Engineer: The target is a bacterial large polyvalent protein-associated domain-containing protein, possibly just one domain of it: MTINQYEQYIQEKGWDDRFRYMLLDRMRADCDYFLGNGQIYGNHLWAENVADQIGYMKALWESFPEDGKPEWLTMEQILNYEQEMLALLAANSGSKD

The starting antibody Fv, numbered sequentially along each chain, is: VH: QVQLQESGPGLVKPSETLSLTCTVSGFSDSNTRDHWVRQAPGKGLEWLGVIFPRGIAYYNTPFTSRLTISVDTSKNQFSLKLSSVTAADTAVYYCARSDYNGNTHWGQGTLVTVSS VL: EIVLTQSPDFQSVTPKEKVTITCRASQSAGGFYHWYQQKPDQSPKLLIKHTNELLSGIPSRFSGSGSGTDFTLTINSLEAEDAATYYCQQYYNLPWTFGQGTKLEIK

Predicted complex (target, then binder):
């Protein structure tokens, strides 16, 4: 079984459930701020860039058992943040990658 | 219940701009994503692009230079403009709205023919 | 870009038989697949979201399963009204992509 770098980092930190819920909610709020202000710079995101921010959010969300997933955030919503944030970056760069 | 309806000219001349509007009625959640999809006669579905709640659009790679998607929230409408059309752009054009839970509603589609 | 390949492209099926349609992704899309049904001259209709979540009003003879890159739509006892073209779609990454379609006809 292979785990990605974000999952590995979270396992190594050993955070309890309460901390992981709080961090995930903070990171969701960071995404809202990023999008609401039209930012293309990631320095206000907990992970400092869009790719890592989303990678950690997915890993945190997956770290909860099925009956412990947060009621306030679905994986579909995390994907929506990712896609919209990447679209914003693409719109502001002038070069698409 | 959300309902979507495409409108616009059914015939467009080569090299001109194809312009369509999707009018949305019924329940409207502010956290939705609005899509354009097309289907050439006898072919499969081709995703053209999306516009997100904050007005940010993303276009499928072949269309980035020719496609503009926009929204008019006061009219509950979103639009497609595809410039420099050719016969290859002849298709049924669908608008669709998805929510953040994955539910997706489609318009009935409108055929646009590109012909002299 | 995640390319979706369906199998078969076409199948002629006797009523009451079980039908299986597969969708293979070029890379994992984390289970974020939809299945659509499209009847002639109609828009696509969402049948199953997120691999296996059957939408309200869709008959229970439809089901979805799979993980990783291999996904399956099953119709357990085909009915005449199920004659249509079926598409899988991924919504994991932009651009969103569809499979090429599977046309089912009734013998």

Analyst: Every structure and outcome here is a model prediction, not an experimental result.

Engineer: What does VL Gly31→Arg/Tyr33→Leu do in the first trial?

Analyst: It ranks better and becomes the parent sequence. Neither position holds a steady target contact before or after, so the effect is probably indirect, perhaps through loop shape. At target Asn80, VH Tyr100 gains a hydrogen bond while VH Arg33 loses its packing.

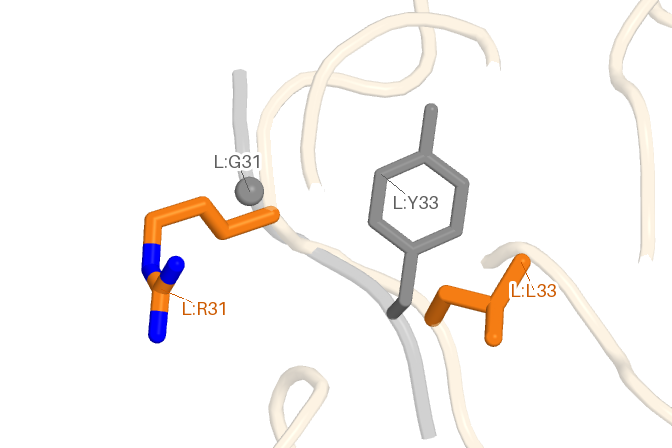
VL Gly31→Arg/Tyr33→Leu, with old side chains gray and new ones orange; target residues, blue in close-ups, are too distant to appear. Only one of the repeated predictions is pictured each time, with dashes for its possible hydrogen bonds; some don't hold up in repeat predictions, and the text doesn't count them.

Engineer: What about VH Phe52→Thr with VL Tyr92→Val?

Analyst: That ranks far worse. In the parent sequence, VH Phe52 lies against target Asn80, Gln83 and Glu84, while VL Tyr92 meets Leu79 and forms a backbone hydrogen bond with Gln83. The variant cannot be placed reliably. Lost aromatic surface is a plausible cause, though the edits are not separated.

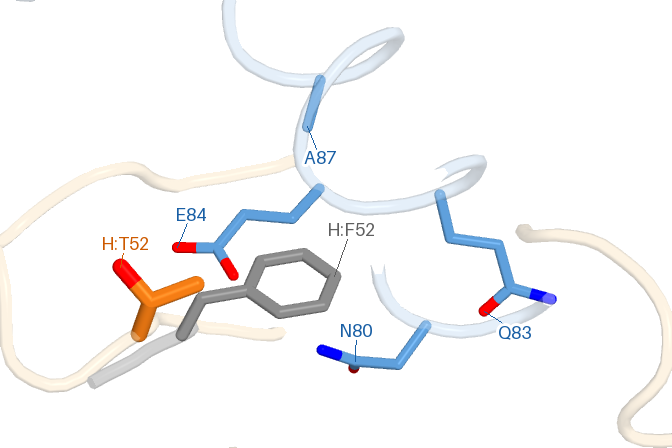
VH Phe52→Thr laid onto the parent pose, beside target Asn80, Gln83, Glu84 and Ala87.

Engineer: And VL Asn52→Ser?

Analyst: The ranking is essentially unchanged, and the edit is not kept. Neither small polar side chain engages the target consistently.

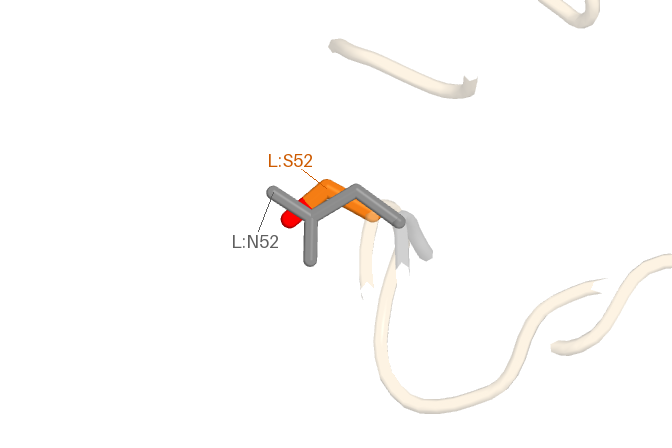
VL Asn52→Ser, with no target residue near enough to draw.

Engineer: How does VH Phe52→Leu fare alone?

Analyst: It is predicted to weaken binding greatly. Leucine still meets target Gln83 and Glu84 but loses Asn80, and the pose shifts. VH Arg54 gives up its salt bridges to target Asp32 and Glu84 and its contact with Leu35. New packing elsewhere, against target Leu79, Gln83 and Leu86, does not compensate. Hydrophobicity alone seems insufficient, and the flat ring may set the binder's orientation.

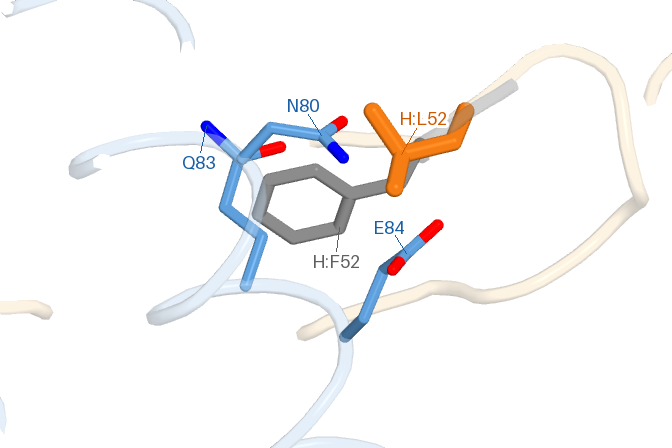
VH Phe52→Leu, with the old binder laid onto the new pose, near target Asn80, Gln83 and Glu84.

Engineer: What happens with VH Arg54→Ser/Ile56→Ala?

Analyst: It ranks far worse, with no dependable pose. Serine lacks the charge and reach that pair VH Arg54 with target Asp32 and Glu84. Alanine offers little of the surface that VH Ile56 rests against target Glu84, Ala87 and Leu88. Either loss could be responsible.

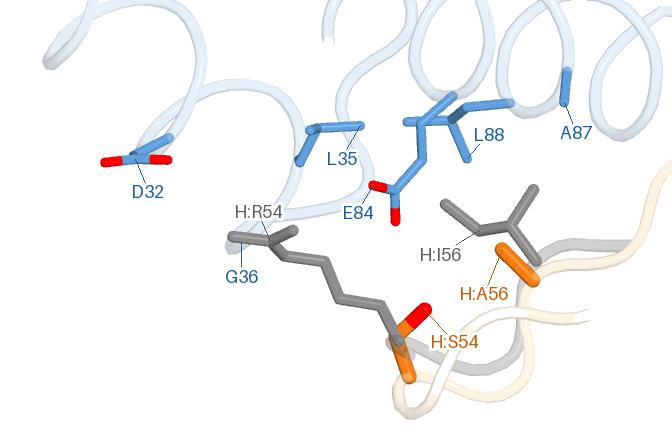
VH Arg54→Ser/Ile56→Ala laid onto the parent pose, near target Asp32, Leu35, Glu84, Ala87 and Leu88.

Engineer: And VH Tyr59→Arg/Tyr100→Val?

Analyst: The modelled interface deteriorates. VH Val100 keeps tyrosine's packing against target Gln77 and Asn80 but loses the hydrogen bond to Asn80. VH position 59 goes from no steady contact to grazing target Asp97. The smaller side chain at 100 may fit less well, but the arginine could also contribute.

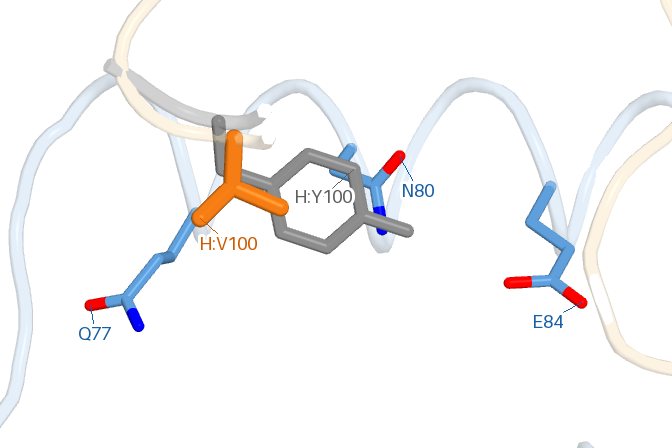
VH Tyr100→Val beside target Gln77, Asn80 and Glu84.

Engineer: What comes of VH Arg54→Trp with VL Tyr92→Glu?

Analyst: Predicted binding weakens sharply, and the binder's placement is uncertain. Tryptophan cannot replace the salt bridges to target Asp32 and Glu84, and glutamate puts a charge where tyrosine covered target Leu79. Both look like chemical mismatches.

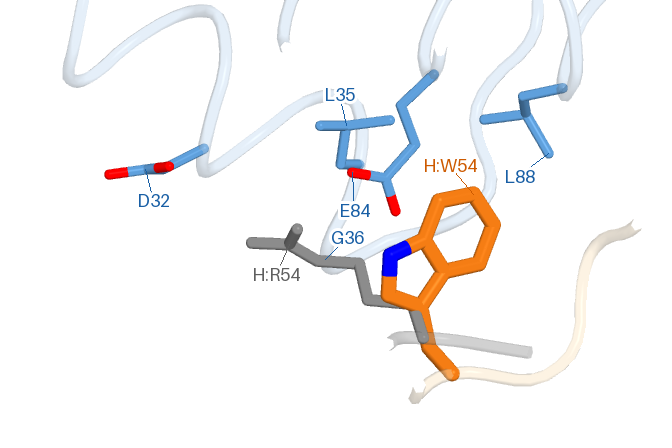
VH Arg54→Trp laid onto the parent pose, near target Asp32, Leu35, Glu84 and Leu88.

Engineer: How about VH Ala57→Lys/Tyr58→Ile with VL Phe32→Leu?

Analyst: This trial ranks far worse and yields no trustworthy pose. In the parent sequence, VH Tyr58 rests on target Ala87, which VH Ala57 only brushes, and VL Phe32 covers target Met75, Glu76 and Leu79. Removing rings at opposite ends of the site may loosen the fit, though the lysine's role is unresolved.

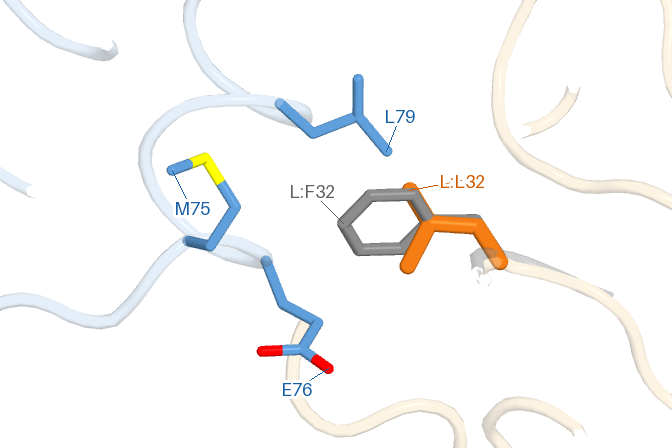
VL Phe32→Leu laid onto the parent pose, beside target Met75, Glu76 and Leu79.

Engineer: What about VH Thr32→Tyr/Tyr100→Phe with VL Leu55→Val?

Analyst: The modelled interface improves, and all three edits enter the parent sequence. VH Phe100 still lies against target Gln77 and Asn80 without tyrosine's hydrogen bond, suggesting that the hydroxyl is dispensable. The other edited positions have no steady contact before or after, and VL Phe32 loses its packing with target Glu76. These contacts do not explain the gain.

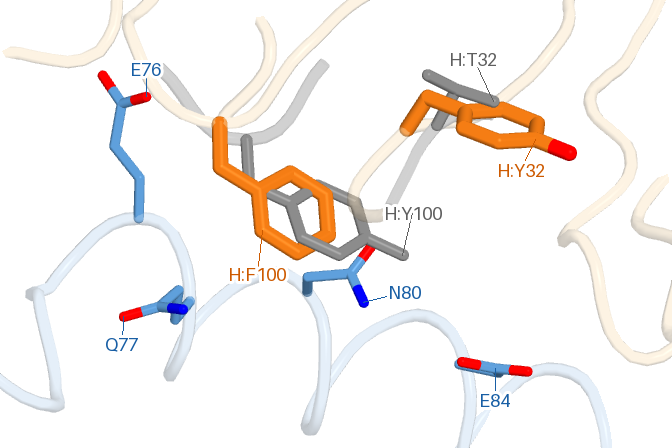
VH Thr32→Tyr/Tyr100→Phe with target Glu76, Gln77, Asn80 and Glu84.

Engineer: And VL Tyr91→Asn/Leu94→His?

Analyst: Binding is predicted to weaken. VL Asn91 retains a hydrogen bond to target Glu76 but loses the backbone hydrogen bond with Gln83, and VL His94 only skims Gln83 where leucine packed. Target Glu76 gains a salt bridge from VH Arg33 and a hydrogen bond from VL His50, while losing a backbone hydrogen bond with VH Gly102. The looser fit around Gln83 may be the cost.

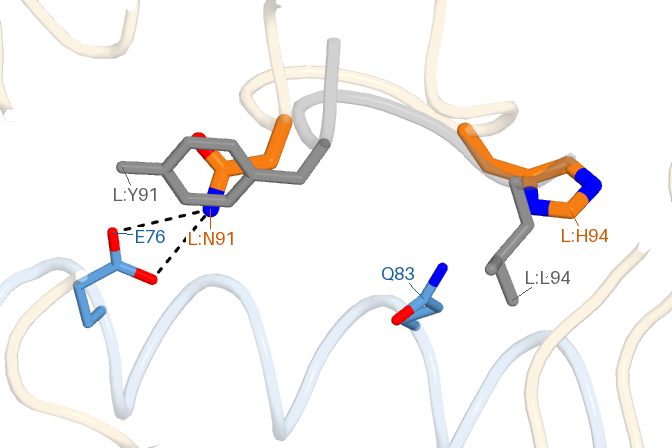
VL Tyr91→Asn/Leu94→His beside target Glu76 and Gln83.

Engineer: What does VL Thr51→Ala do?

Analyst: It is predicted to strengthen binding and joins the parent sequence. Neither residue contacts the target steadily, and the backbone hydrogen bond between VH Gly102 and target Glu76 disappears. The benefit belongs to this edit, but the contacts leave it unexplained.

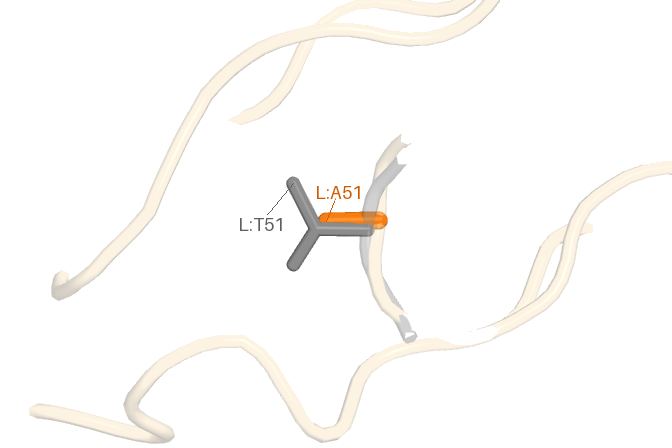
VL Thr51→Ala, with no target residue close enough to show.

Engineer: How does VH Phe100→Ser fare with VL Tyr91→Arg/Tyr92→Asn?

Analyst: It ranks worse. VH Ser100 keeps target Gln77 but loses Asn80. The VL replacements preserve backbone hydrogen bonding with target Gln83, yet position 91 loses its hydrogen bond and packing with Glu76, and 92 leaves Leu79. VH Arg33 gains a salt bridge to target Glu76 and packing against Asn80, apparently too little to offset the missing rings.

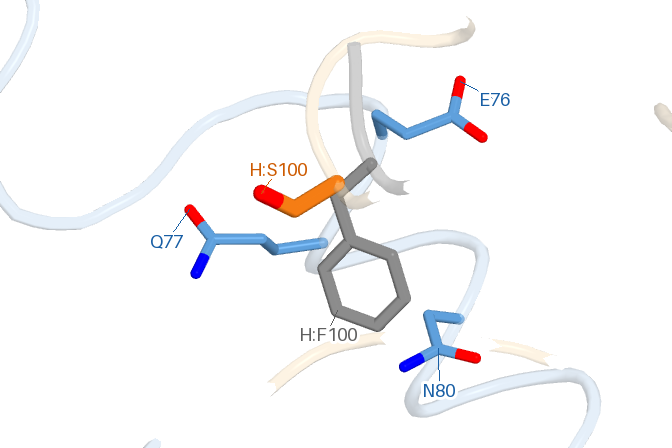
VH Phe100→Ser beside target Glu76, Gln77 and Asn80.

Engineer: And VH Phe52→Arg?

Analyst: That edit alone ranks far worse, leaving no reliable pose. A flexible, charged chain apparently cannot replace the ring against target Asn80, Gln83 and Glu84, even with that acidic residue nearby.

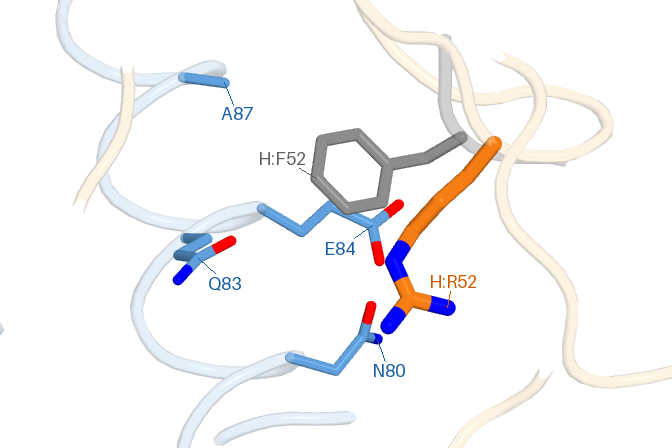
VH Phe52→Arg laid onto the parent pose, near target Asn80, Gln83, Glu84 and Ala87.

Engineer: What does VL Asn52→Ser do in the current parent sequence?

Analyst: It again ranks about the same and is left out. With either residue, the position still lacks a steady target contact.

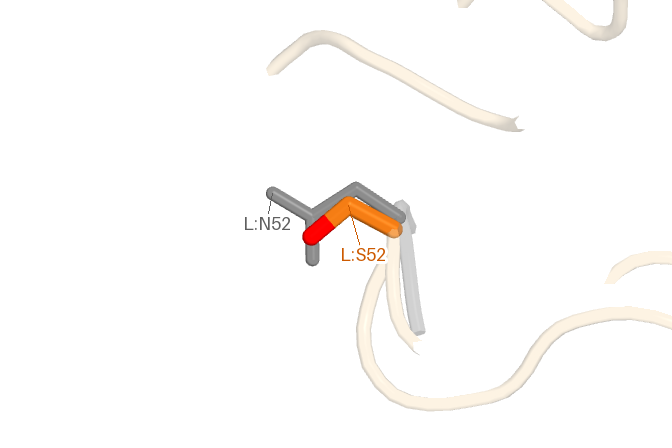
VL Asn52→Ser, with the target too distant to draw.

Engineer: What about VH Ile56→Tyr with VL Phe32→Tyr/Tyr92→Ser?

Analyst: Predicted binding holds roughly level, so the parent sequence stays. VH Tyr56 keeps target Glu84, Ala87 and Leu88, and adds packing against Leu35 and a hydrogen bond to its backbone. VL Tyr32 keeps target Leu79 but loses Met75, while VL Ser92 loses Leu79 but retains the backbone bond with Gln83. Elsewhere, VH Arg33 gains a hydrogen bond to target Asn80, VH Phe52 reaches Ala87, and VH Arg54 loses its salt bridge to Asp32. Gains and losses may cancel.

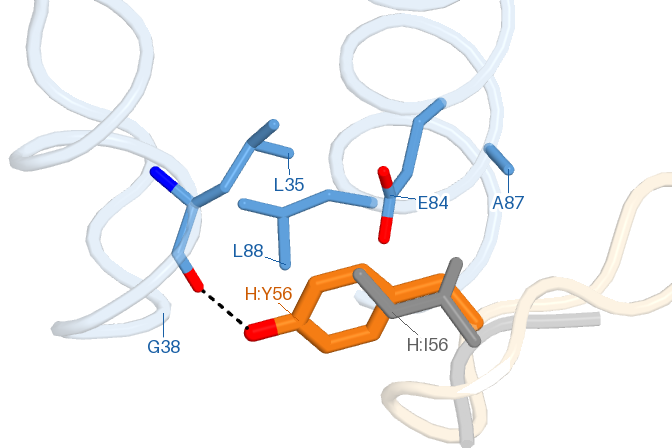
VH Ile56→Tyr beside target Leu35, Glu84, Ala87 and Leu88.

Engineer: And VH Arg33→Gln/Phe52→Lys with VL His50→Arg?

Analyst: The modelled interface deteriorates. VH Lys52 hydrogen-bonds to target Asn80 and Gln83 but keeps the ring's packing only at Gln83. VL Arg50 turns a hydrogen bond with target Glu76 into a salt bridge, and VH position 33 remains marginal. The pose shifts: VH Tyr58 and Phe100 gain contacts with target Gln83 and Thr74 respectively, but VH Arg54 leaves Asp32 and Leu35, and VH Ile56 leaves Leu88. Extra polar bonds seem not to repay that displacement.

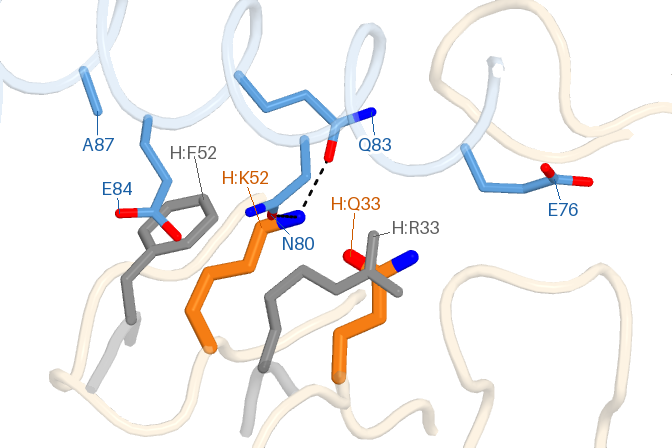
VH Arg33→Gln/Phe52→Lys with target Glu76, Asn80, Gln83, Glu84 and Ala87.

Engineer: What happens with VH Ile56→Glu/Phe100→Arg and VL Phe32→Trp?

Analyst: It ranks far worse, and no convincing pose emerges. Glutamate replaces a hydrophobic contact beside target Glu84, where repulsion is plausible. Arginine removes the ring from target Gln77 and Asn80, and tryptophan may crowd Met75 and Leu79. Their individual effects are unknown.

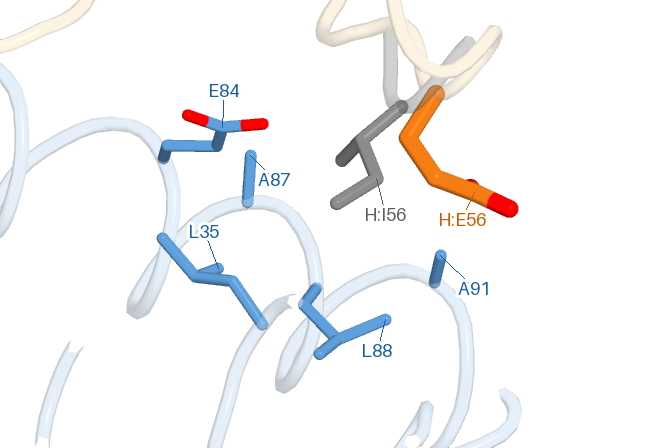
VH Ile56→Glu laid onto the parent pose, near target Leu35, Glu84, Ala87 and Leu88.

Engineer: How about VH Arg33→Leu/Arg54→Glu?

Analyst: Binding is predicted to weaken greatly, and the variant has no settled placement. VH Arg33 only grazes target Glu76 and Asn80 in the parent sequence, whereas VH Arg54 pairs with Asp32 and Glu84. Reversing the charge facing that acidic pair is the likelier cause, though it is not isolated.

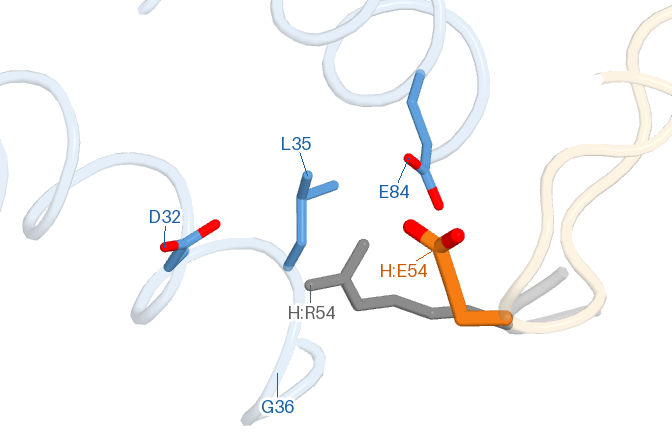
VH Arg54→Glu laid onto the parent pose, near target Asp32, Leu35, Gly36 and Glu84.

Engineer: Which design is best overall?

Analyst: It carries VH Thr32→Tyr/Tyr100→Phe and VL Gly31→Arg/Tyr33→Leu/Thr51→Ala/Leu55→Val. It ranks far better than the start, and its interface is confidently predicted: VH: QVQLQESGPGLVKPSETLSLTCTVSGFSDSNYRDHWVRQAPGKGLEWLGVIFPRGIAYYNTPFTSRLTISVDTSKNQFSLKLSSVTAADTAVYYCARSDFNGNTHWGQGTLVTVSS VL: EIVLTQSPDFQSVTPKEKVTITCRASQSAGRFLHWYQQKPDQSPKLLIKHANELVSGIPSRFSGSGSGTDFTLTINSLEAEDAATYYCQQYYNLPWTFGQGTKLEIK

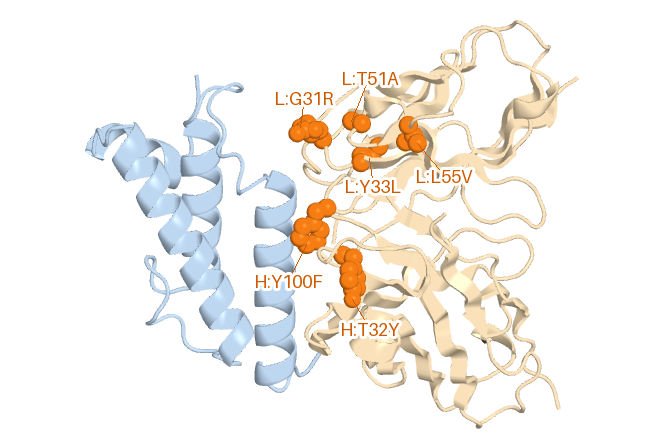
The final complex, with the target pale blue, the binder pale orange and side chains that differ from the start as orange spheres.

Engineer: What does this target want from a binder?

Analyst: The predictions favor aromatic and hydrophobic cover along the target's helical stretch from Met75 to Leu88, with a positive charge facing Asp32 and Glu84. VH Phe52 is the clearest preference, since leucine and arginine each rank far worse alone. VH Arg54 supplies the charge, and every variant replacing it ranks far worse, though always alongside another edit.

Around that core, they favor a substantial uncharged side chain at VH 56 against target Ala87 and Leu88, VH Tyr58 on Ala87, and a ring at VH 100 over Gln77 and Asn80. VL Phe32 and Tyr92 cover target Leu79, although tyrosine at 32 and serine at 92 are tolerated together with VH Tyr56. VL His50 and Tyr91 hydrogen-bond to target Glu76, while VL Leu94, Trp96 and backbone hydrogen bonds involving VL 91 and 92 hold target Gln83.

The predictions disfavor combinations that put acids at VH 54 or 56, strip away several rings, or gain polar bonds at the expense of the pose. They favor preserving the core chemistry and varying its surroundings, since every retained edit except VH Tyr100→Phe lies outside steady contact with the target.